# A Nanobody Against a Helix-Turn-Helix Protein

The target is a helix-turn-helix domain-containing protein from Alicyclobacillus: MYTNMLSVHEVAKILRLPVVTVYELVRKNCLPANRLDQRILISKYDLSVWLQGQNNGQYTGVLPQAPRRFAK

The starting binder is a nanobody, numbered, like the target, sequentially along the chain: QVQLVEYGGGSVQAGGYLRLSCVASGSTSSILLTGWYRQAPGKERELVASIHVLDGTHYADSVKGRFTISRDNAKNTVYLQMNSLKPEDTAVYYCAAKTSVLTSDAYWGQGTQVTVSS

Computed backbone of the complex, before any changes:
Amino acid sequence: MYTNMLSVHEVAKILRLPVVTVYELVRKNCLPANRLDQRILISKYDLSVWLQGQNNGQYTGVLPQAPRRFAK
Amino acid sequence: QVQLVEYGGGSVQAGGYLRLSCVASGSTSSILLTGWYRQAPGKERELVASIHVLDGTHYADSVKGRFTISRDNAKNTVYLQMNSLKPEDTAVYYCAAKTSVLTSDAYWGQGTQVTVSS
């Protein structure tokens, strides 16, 4: 039993994405994943690090944008 | 749709402390990442600290060891504990929440002023 590993379906629920989108992120090497026992598994540690990168636009390439009235 | 309101800003002497609160309402279960940003006059907005849905945190180098971000899911609130405040911390502080990792879009609060006097 892999207590610190998540299935693609579990990751999709966490990220609020369609399952197919998570598979595409893995296939394009945007989200780190492992193949274990012919399944795709994502470690919670790698997902946590990946989420931290979203602050800086690391995985989208764009920083979070302020509303127009605050960003002068 | 998510609405954010910041609380806890104010004026304090250098070496003091403040705790900011970011209270979320609306579709709060959709939030994946909440961050505190600040903007001082004449400066660009900068990330101060963030916490994501798996409780991982990130801090700017300028605040590491002094500021702590935390989350209370029962209250839909993210806190920023700011200790050992310096005049350089003076800024408007904004909270922002992301509900998607596929875009740069975020929901923003109106901001709260923090002023640190020497």
């Amino acid at each position: 039993m892999y207590t610190n590993m998540l299935s693609v379906h579990e990751v999709a629920k966490i990220l609020r994405l369609p399952v197919v989108t998570v598979y595409e992120l893995v296939r394009k090497n945007c989200l780190p994943a492992n193949r274990l026992d012919q399944r795709i598994l994502i470690s919670k540690y790698d997902l946590s690090v990946w989420l931290q990168g979203q602050n800086n636009g690391q995985y989208t390439g764009v920083l979070p944008q302020a509303p127009r009235r605050f960003a002068k | 749709q998510v609405q954010l309101v910041e609380y806890g800003g104010g004026s304090v002497q250098a070496g003091g402390y403040l705790r900011l609160s970011c209270v979320a309402s609306g579709s709060t279960s959709s939030i994946l990442l909440t961050g505190w940003y600040r903007q001082a006059p004449g400066k660009e907005r900068e990330l101060v600290a963030s916490i994501h849905v798996l409780d991982g945190t990130h801090y700017a180098d300028s605040v590491k060891g002094r500021f702590t971000i935390s989350r209370d899911n029962a209250k839909n609130t993210v806190y920023l504990q700011m200790n050992s405040l310096k005049p350089e911390d003076t800024a408007v502080y904004y909270c922002a929440a992301k509900t998607s990792v596929l875009t740069s879009d975020a929901y923003w609060g109106q901001g709260t002023q923090v002023t640190v006097s020497s």

All structures and binding effects here are computed: presumably reasonable guesses, not measured results.

## CDR1 and CDR3, with their neighbors in CDR2

Consider p.Leu32Trp in CDR1 together with p.Leu102Ser in CDR3. Leu32 rests against the target's Leu15, and Leu102 against its Leu17 and Thr21. Does the pair raise, lower, or preserve binding to the target?

Prediction: Lowers it, by a wide margin, so the starting design remains the best design so far. The model cannot place either new side chain reliably. Serine is small and polar, so it probably replaces leucine poorly beside Leu17, but the bulky tryptophan may share the blame.

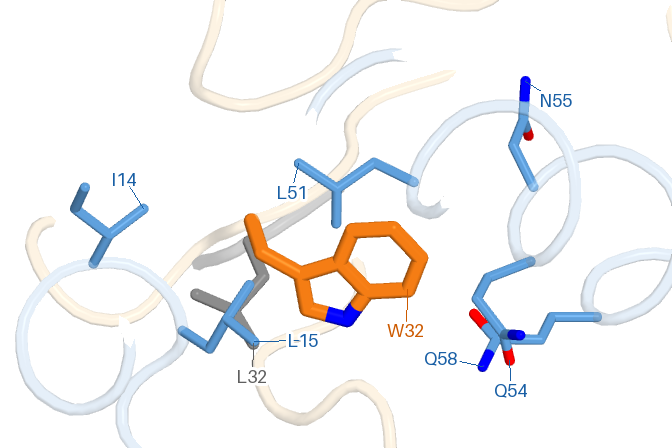
Close-up of p.Leu32Trp near the target's Leu15, Leu51 and Gln54, with the old side chain in gray, the new one in orange and the target's residues in blue. Here and below, any dashes link polar atoms that lie close in one sampled model; only those that persist from model to model count as bonds in the text.

Could you please describe how a candidate with p.Leu33Met in CDR1 and p.Val101Phe in CDR3 fares against the target compared with the best design so far? Leu33 touches the target's Gln54 and Asn55; Val101 touches Trp50 and Gln54.

Prediction: It fares far worse and is set aside. Neither new residue settles into a trustworthy position. Both substitutions stay hydrophobic, so lost greasiness is not the issue; the larger phenylalanine may crowd its site, though the pair leaves this open.

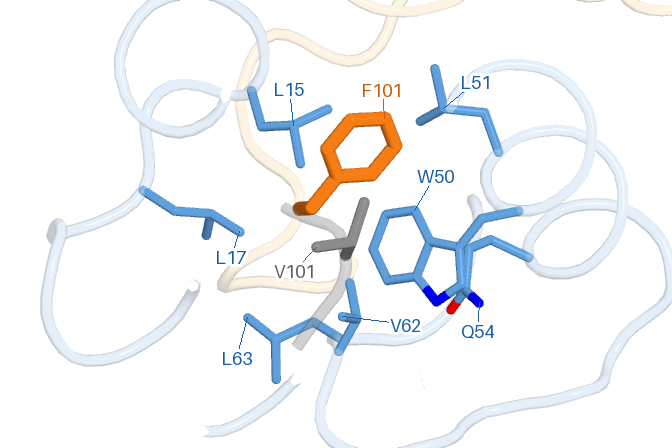
Close-up of p.Val101Phe near the target's Leu17, Trp50 and Gln54.

If you tried p.Leu32Phe in CDR1 with p.Gly56Asp in CDR2, what outcome for binding would you anticipate? Leu32 sits against the target's Leu15, while Gly56 only grazes Ser48 and Gln52.

Prediction: A steep decline; the starting design is kept. The binder shifts. Phe32 now leans on the target's Leu51 and Gln54 instead of Leu15, and Asp56 hydrogen-bonds to Ser48. Elsewhere, the binder's His52 and the backbone of Thr57 lose their contacts with Gln52, and Val101 leaves Gln54. The larger aromatic ring may force this move, and one new polar bond does not make up for it.

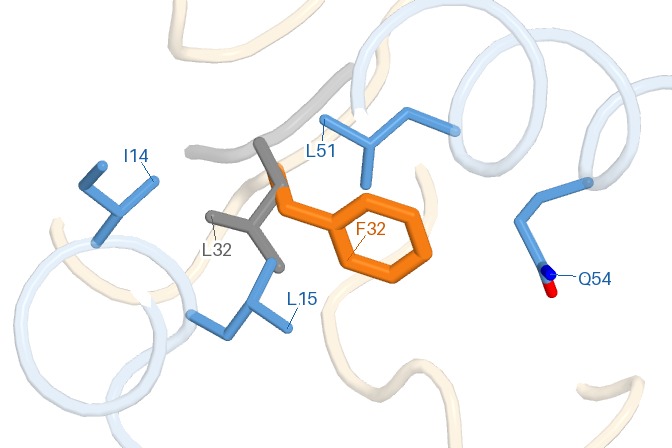
Close-up of p.Leu32Phe near the target's Leu15, Leu51 and Gln54.

Consider p.Val101Lys and p.Ser104Phe, both in CDR3. Val101 lies against the target's Trp50 and Gln54, and Ser104 against Val62. Does this candidate raise, lower, or preserve binding to the target?

Prediction: Lowers it, again by a large amount, and the best design so far does not change. Lys101 finds no lasting partner, while Phe104 reaches Trp50. The pose moves, and several new hydrogen bonds to Gln52 and Gln54 do not rescue it. A likely factor is that charged lysine gives up the hydrophobic contact valine made with Trp50, although Phe104 came along too.

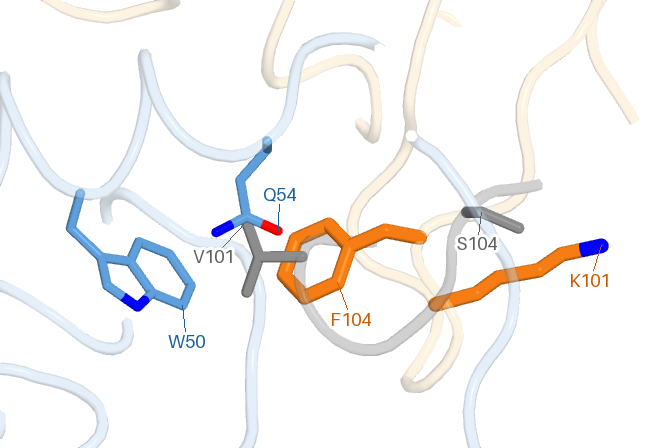
Close-up of p.Val101Lys and p.Ser104Phe near the target's Trp50 and Gln54, with the old binder laid onto the new pose.

Could you please describe how p.Leu33Thr in CDR1 with p.Thr57Ser in CDR2 fares against the target compared with the best design so far? Leu33 touches the target's Gln54 and Asn55, and the backbone of Thr57 hydrogen-bonds to Gln52.

Prediction: It fares worse, though not drastically, and is not carried forward. Thr33 gains a hydrogen bond to Asn55 but no longer reaches Gln54. Ser57 keeps its backbone bond, while the binder's Ser50 loses its own bond to Asn55. Threonine's smaller, more polar side chain may cover less surface than leucine's, but the two substitutions were not separated.

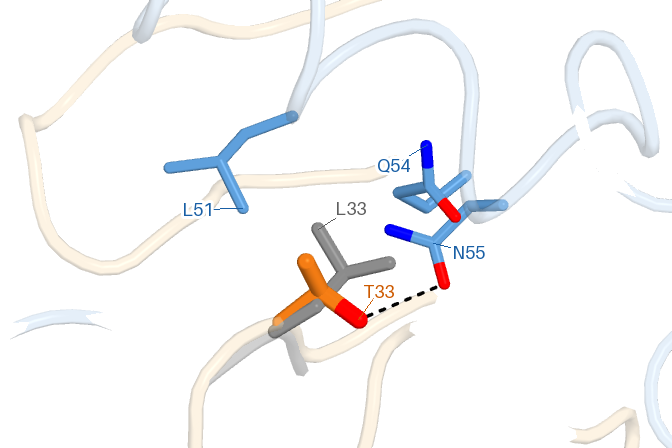
Close-up of p.Leu33Thr near the target's Leu51, Gln54 and Asn55.

## CDR2 along the target's helix

If you tried p.Leu54Val with p.Gly56Pro, both in CDR2, what outcome for binding would you anticipate? Leu54 nestles among the target's Ile14, Leu47 and Leu51; Gly56 has only slight contact with Ser48 and Gln52.

Prediction: A severe decline, leaving the starting design in place. No dependable position emerges for either residue. Proline is rigid where glycine is flexible, which may disturb the loop, and valine is shorter than leucine; the pair cannot say which matters more.

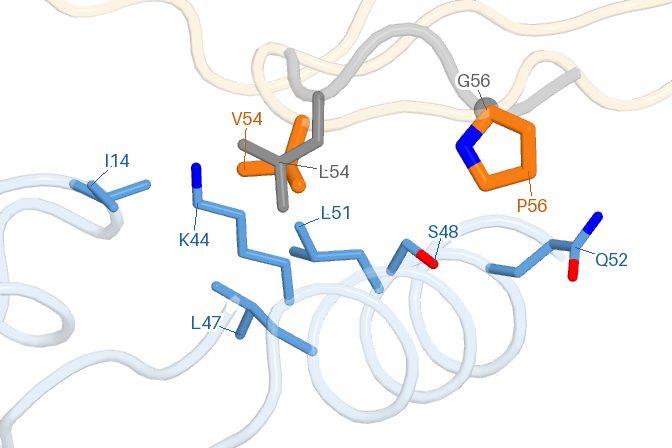
Close-up of p.Leu54Val and p.Gly56Pro near the target's Ile14, Leu47, Ser48 and Leu51.

Consider p.His52Asp and p.His58Tyr in CDR2. His52 hydrogen-bonds to the target's Ser48, side chain and backbone, and also touches Leu51 and Gln52. His58 merely brushes Asn55. Does the candidate raise, lower, or preserve binding to the target?

Prediction: Raises it, so both substitutions join the best design so far. Asp52 hydrogen-bonds to both Ser48 and Gln52 and still touches Leu51, while Tyr58 only skims Gln52. The binder's Leu33 also gains contact with Leu51 and Gln52, though Leu54 lets go of Leu51. A compact acidic side chain plausibly suits these two polar target residues, but credit belongs to the pair.

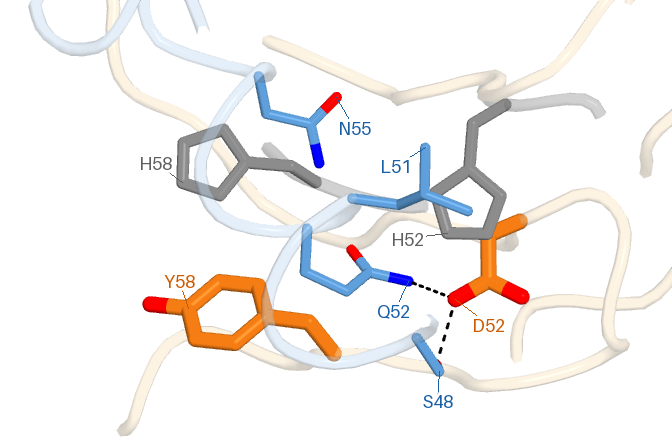
Close-up of p.His52Asp and p.His58Tyr near the target's Ser48, Leu51, Gln52 and Asn55.

Could you please describe how p.Gly56Phe with p.Tyr58Asn in CDR2 fares against the target compared with the best design so far? The backbone of Gly56 now hydrogen-bonds to the target's Gln52, which Tyr58 lightly meets.

Prediction: It fares about equally, and the best design so far stands. Phe56 lies across the target's Lys44, Tyr45 and Ser48 and keeps the backbone bond; Asn58 still makes only slight contact with Gln52. As the pose shifts, the binder's Leu33 loses Leu51, and Leu47 and Ser50 lose Asn55. The aromatic ring's added contacts may simply be offset by these losses.

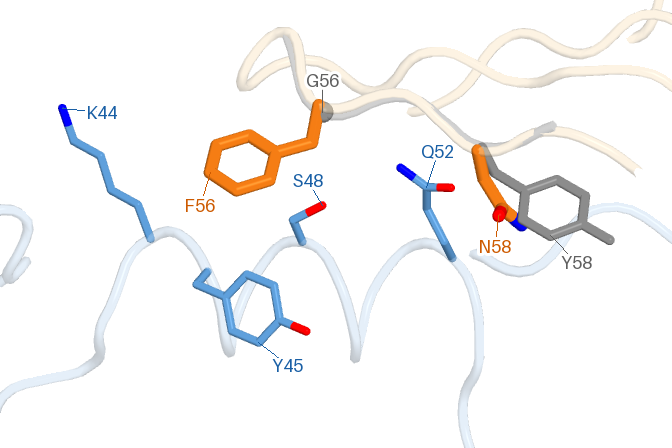
Close-up of p.Gly56Phe and p.Tyr58Asn near the target's Lys44, Tyr45, Ser48 and Gln52, with the old binder laid onto the new pose.

If you tried p.Ser50Lys and p.Leu54Gly in CDR2, what outcome for binding would you anticipate? Ser50 hydrogen-bonds to the target's Gln52 and Asn55, and Leu54 rests on Lys44, Leu47 and Ser48.

Prediction: A large decline, so neither is retained. Lys50 bonds to the backbone of Gln52, but Gly54 holds nothing. Leu33 and Tyr37 of the binder also lose contacts with Asn55. Glycine has no side chain with which to cover Leu47, which probably contributes, though the bulky, charged lysine may too.

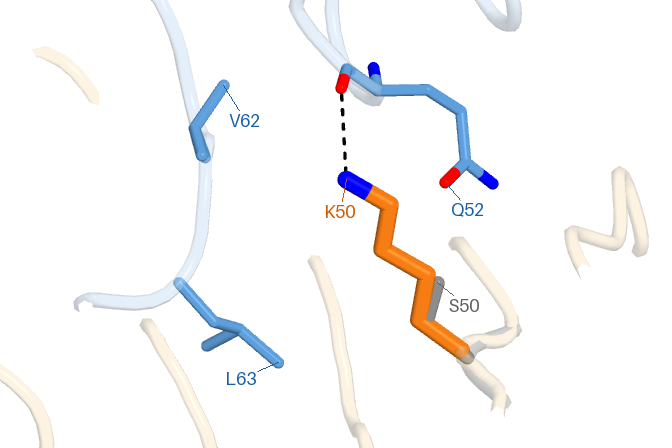
Close-up of p.Ser50Lys near the target's Gln52, Val62 and Leu63, with the old binder laid onto the new pose.

## CDR3 and CDR2 around Gln52, Gln54 and Asn55

Consider p.Tyr58Leu in CDR2 with p.Ala106Arg in CDR3. Tyr58 grazes the target's Gln52, and Ala106 makes no lasting contact. Does the pair raise, lower, or preserve binding to the target?

Prediction: Raises it, and the best design so far now carries Leu58 and Arg106. Leu58 sits more firmly against Gln52. Arg106 hydrogen-bonds to the backbone of Gln54 and Asn55 and lies against Asn55, while the binder's Leu32 drifts off Leu15. Long, polar arginine can offer bonds that alanine's side chain cannot, a plausible reason for some of the gain.

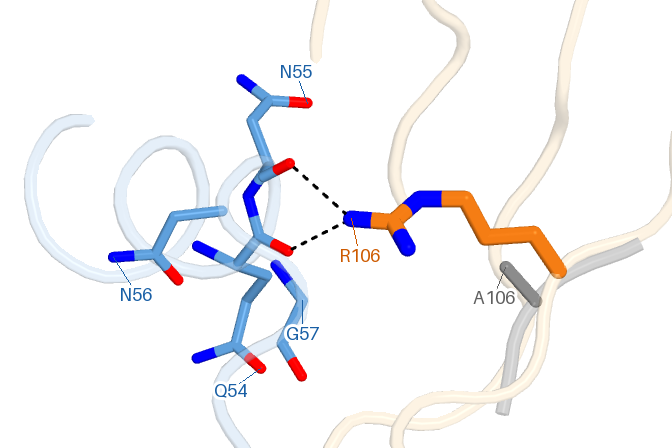
Close-up of p.Ala106Arg near the target's Gln54, Asn55, Asn56 and Gly57.

Could you please describe how p.Ser100Asp with p.Arg106Lys, both in CDR3, fares against the target compared with the best design so far? Ser100 has no stable target contact; Arg106 bonds to the backbone of Gln54 and Asn55.

Prediction: It fares about equally, and Ser100 and Arg106 are kept. Asp100 still touches nothing, and Lys106 holds only the bond to Asn55's backbone. The binder's Leu32 regains Leu15, but Tyr37 and Leu47 lose Asn55. Lysine keeps arginine's positive charge, which may be why the exchange is tolerated.

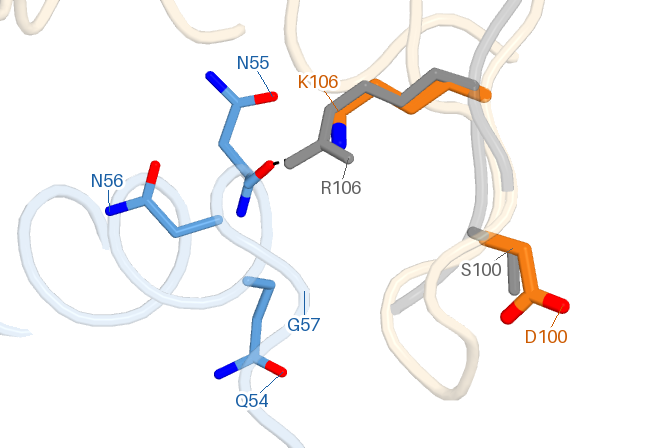
Close-up of p.Ser100Asp and p.Arg106Lys near the target's Gln54, Asn55, Asn56 and Gly57.

If you tried p.Ile51Val and p.Thr57Ser in CDR2, what outcome for binding would you anticipate? Both old residues have only marginal contact with the target's Gln52.

Prediction: Essentially no change, so the best design so far is left alone. Val51 and Ser57 keep the same faint contact. Each replacement closely resembles the original in chemistry and size, which fits the result.

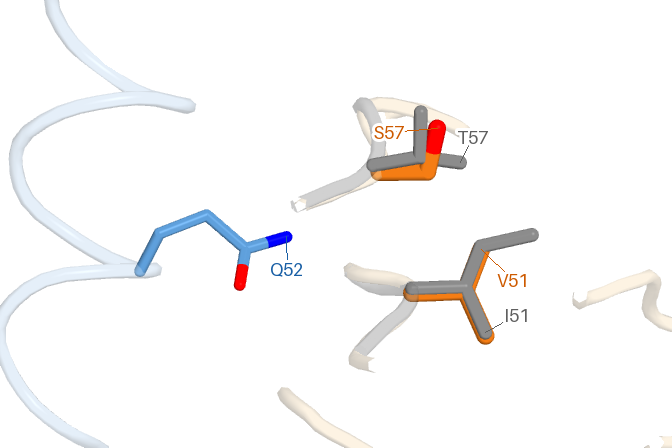
Close-up of p.Ile51Val and p.Thr57Ser near the target's Gln52.

Consider p.Ser30Gly in CDR1 with p.Ser104Asp in CDR3. Ser30 rests on the target's Arg16, and Ser104 lightly meets Gly57. Does this candidate raise, lower, or preserve binding to the target?

Prediction: Preserves it, and neither substitution is adopted. Gly30 retains a trace of contact with Arg16, and Asp104 comes near Arg68 as well as Gly57. Opposite charges should attract there, but the contact is slight, so little effect is unsurprising.

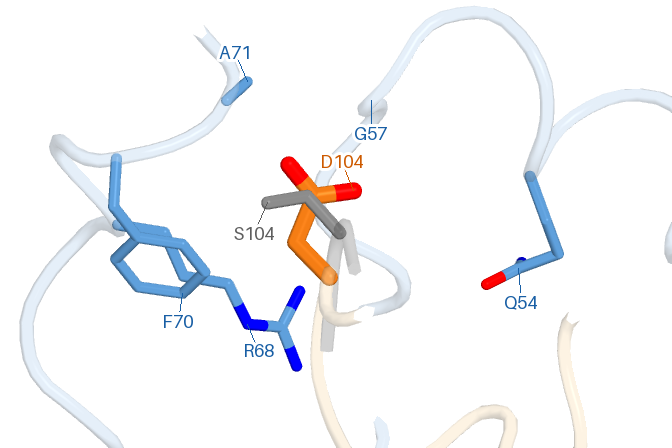
Close-up of p.Ser104Asp near the target's Gly57, Arg68 and Phe70.

Could you please describe how p.Leu58Tyr in CDR2 with p.Arg106Phe in CDR3 fares against the target compared with the best design so far? Leu58 sits on the target's Gln52, and Arg106 bonds to the backbone of Gln54 and Asn55.

Prediction: It fares about equally, so Leu58 and Arg106 stay. Tyr58 and Phe106 make only light contact, and phenylalanine's side chain cannot replace the lost hydrogen bonds. The binder's Leu32 returns to Leu15 as Val101 leaves Leu17. The contacts do not clearly explain why binding holds up.

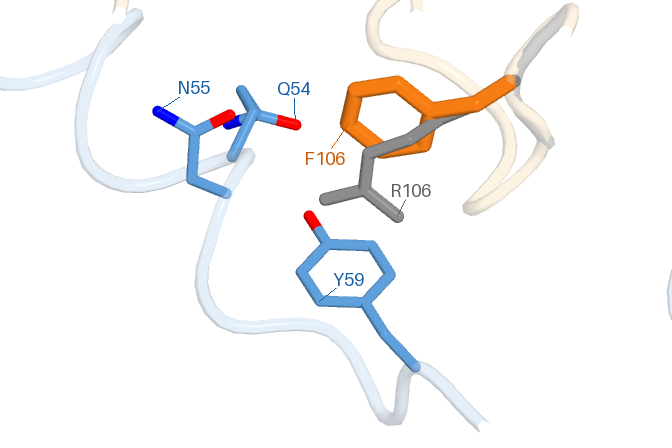
Close-up of p.Arg106Phe near the target's Gln54, Asn55 and Tyr59, with the old binder laid onto the new pose.

If you tried p.Thr103Trp and p.Ser104Thr in CDR3, what outcome for binding would you anticipate? Thr103 skims the target's Tyr59, and Ser104 skims Gly57.

Prediction: Essentially no change, and the best design so far is retained. Trp103 spreads over the target's Ala66 and Phe70, Thr104 stays near Gly57, and the backbone of Ser30 gains a bond to Arg16. Large aromatic tryptophan suits Phe70, yet this extra contact seems to add little.

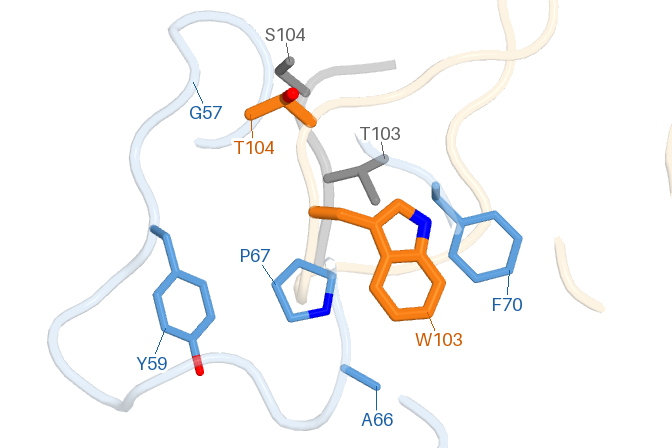
Close-up of p.Thr103Trp and p.Ser104Thr near the target's Tyr59, Ala66 and Phe70.

Consider p.Ser50Glu and p.Leu54Trp in CDR2. Ser50 hydrogen-bonds to the target's Gln52 and Asn55; Leu54 rests on Leu47 and Ser48. Does the pair raise, lower, or preserve binding to the target?

Prediction: Lowers it greatly, and the pair is dropped. The model finds no convincing placement for either residue. Tryptophan may be too large for leucine's site and glutamate brings a negative charge, but their effects cannot be told apart.

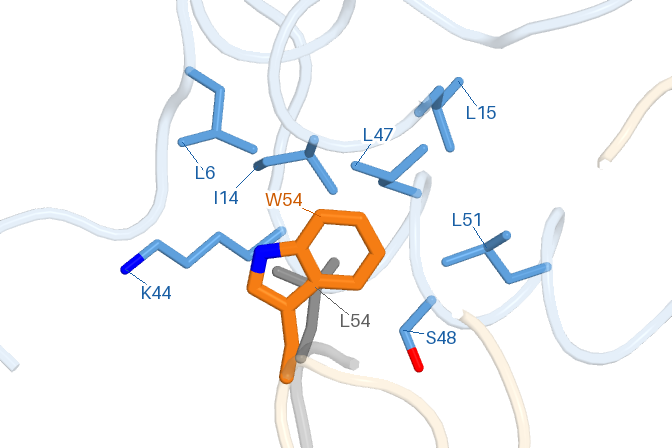
Close-up of p.Leu54Trp near the target's Ile14, Leu47, Ser48 and Leu51, with the variant laid onto the earlier design's pose.

Could you please describe how p.Ser100His with p.Asp105Ser, both in CDR3, fares against the target compared with the best design so far? Neither old residue has a stable target contact.

Prediction: It fares better, and both substitutions are carried forward. His100 and Ser105 still touch nothing on the target. Around them, the backbones of Ser30 and Thr99 bond to Arg16 and Leu102 reaches Trp50, while Arg106 loses its bond to Gln54's backbone. An indirect effect on the loop is possible, but the contacts do not establish a cause.

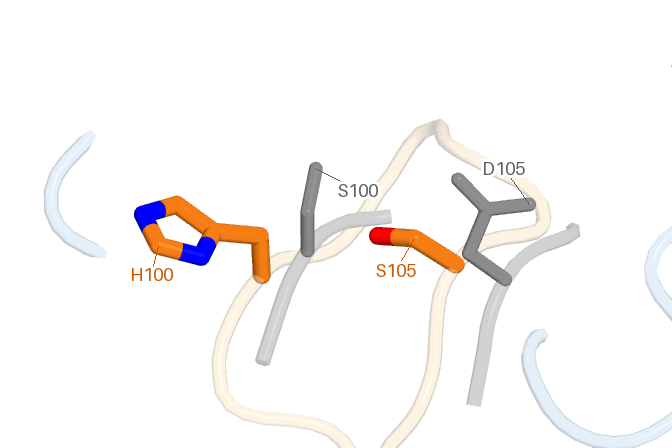
Close-up of p.Ser100His and p.Asp105Ser, with no target residue close enough to be drawn.

That last candidate is the overall best, predicted to bind far better than the starting design. It carries p.His52Asp, p.His58Leu, p.Ser100His, p.Asp105Ser and p.Ala106Arg: QVQLVEYGGGSVQAGGYLRLSCVASGSTSSILLTGWYRQAPGKERELVASIDVLDGTLYADSVKGRFTISRDNAKNTVYLQMNSLKPEDTAVYYCAAKTHVLTSSRYWGQGTQVTVSS

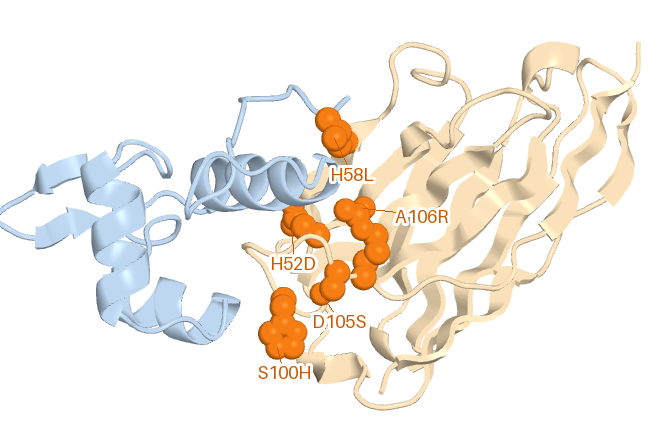
The whole final complex, with the target in pale blue, the binder in pale orange and the side chains that differ from the start as orange spheres.

## What this target wants from a binder

The predictions favor medium-sized hydrophobic side chains at the core of the interface. In the final model, the binder's Leu54 covers the target's Leu47, Leu33 meets Leu51, and Val101 and Leu102 meet Leu17 and Trp50. Every candidate that altered one of these positions is predicted to do worse, as is each that enlarged Leu32, but always with a second substitution, so the evidence for any single residue is shared.

Near Ser48, Gln52 and Asn55, the predictions favor small polar partners: Asp52 and Ser50. Lysine or glutamate at position 50 is best avoided, with the caution that Leu54 changed both times.

The edges are more forgiving. Position 106 accepts arginine, lysine or phenylalanine with similar predicted binding, and position 58 appears similarly flexible. Position 56 tolerates phenylalanine in one pairing, while aspartate and proline appear only in candidates that fare far worse. Added aromatic contact, as with Trp103, is no guarantee of gain. His100 and Ser105 are worth keeping together, though how they help remains unclear.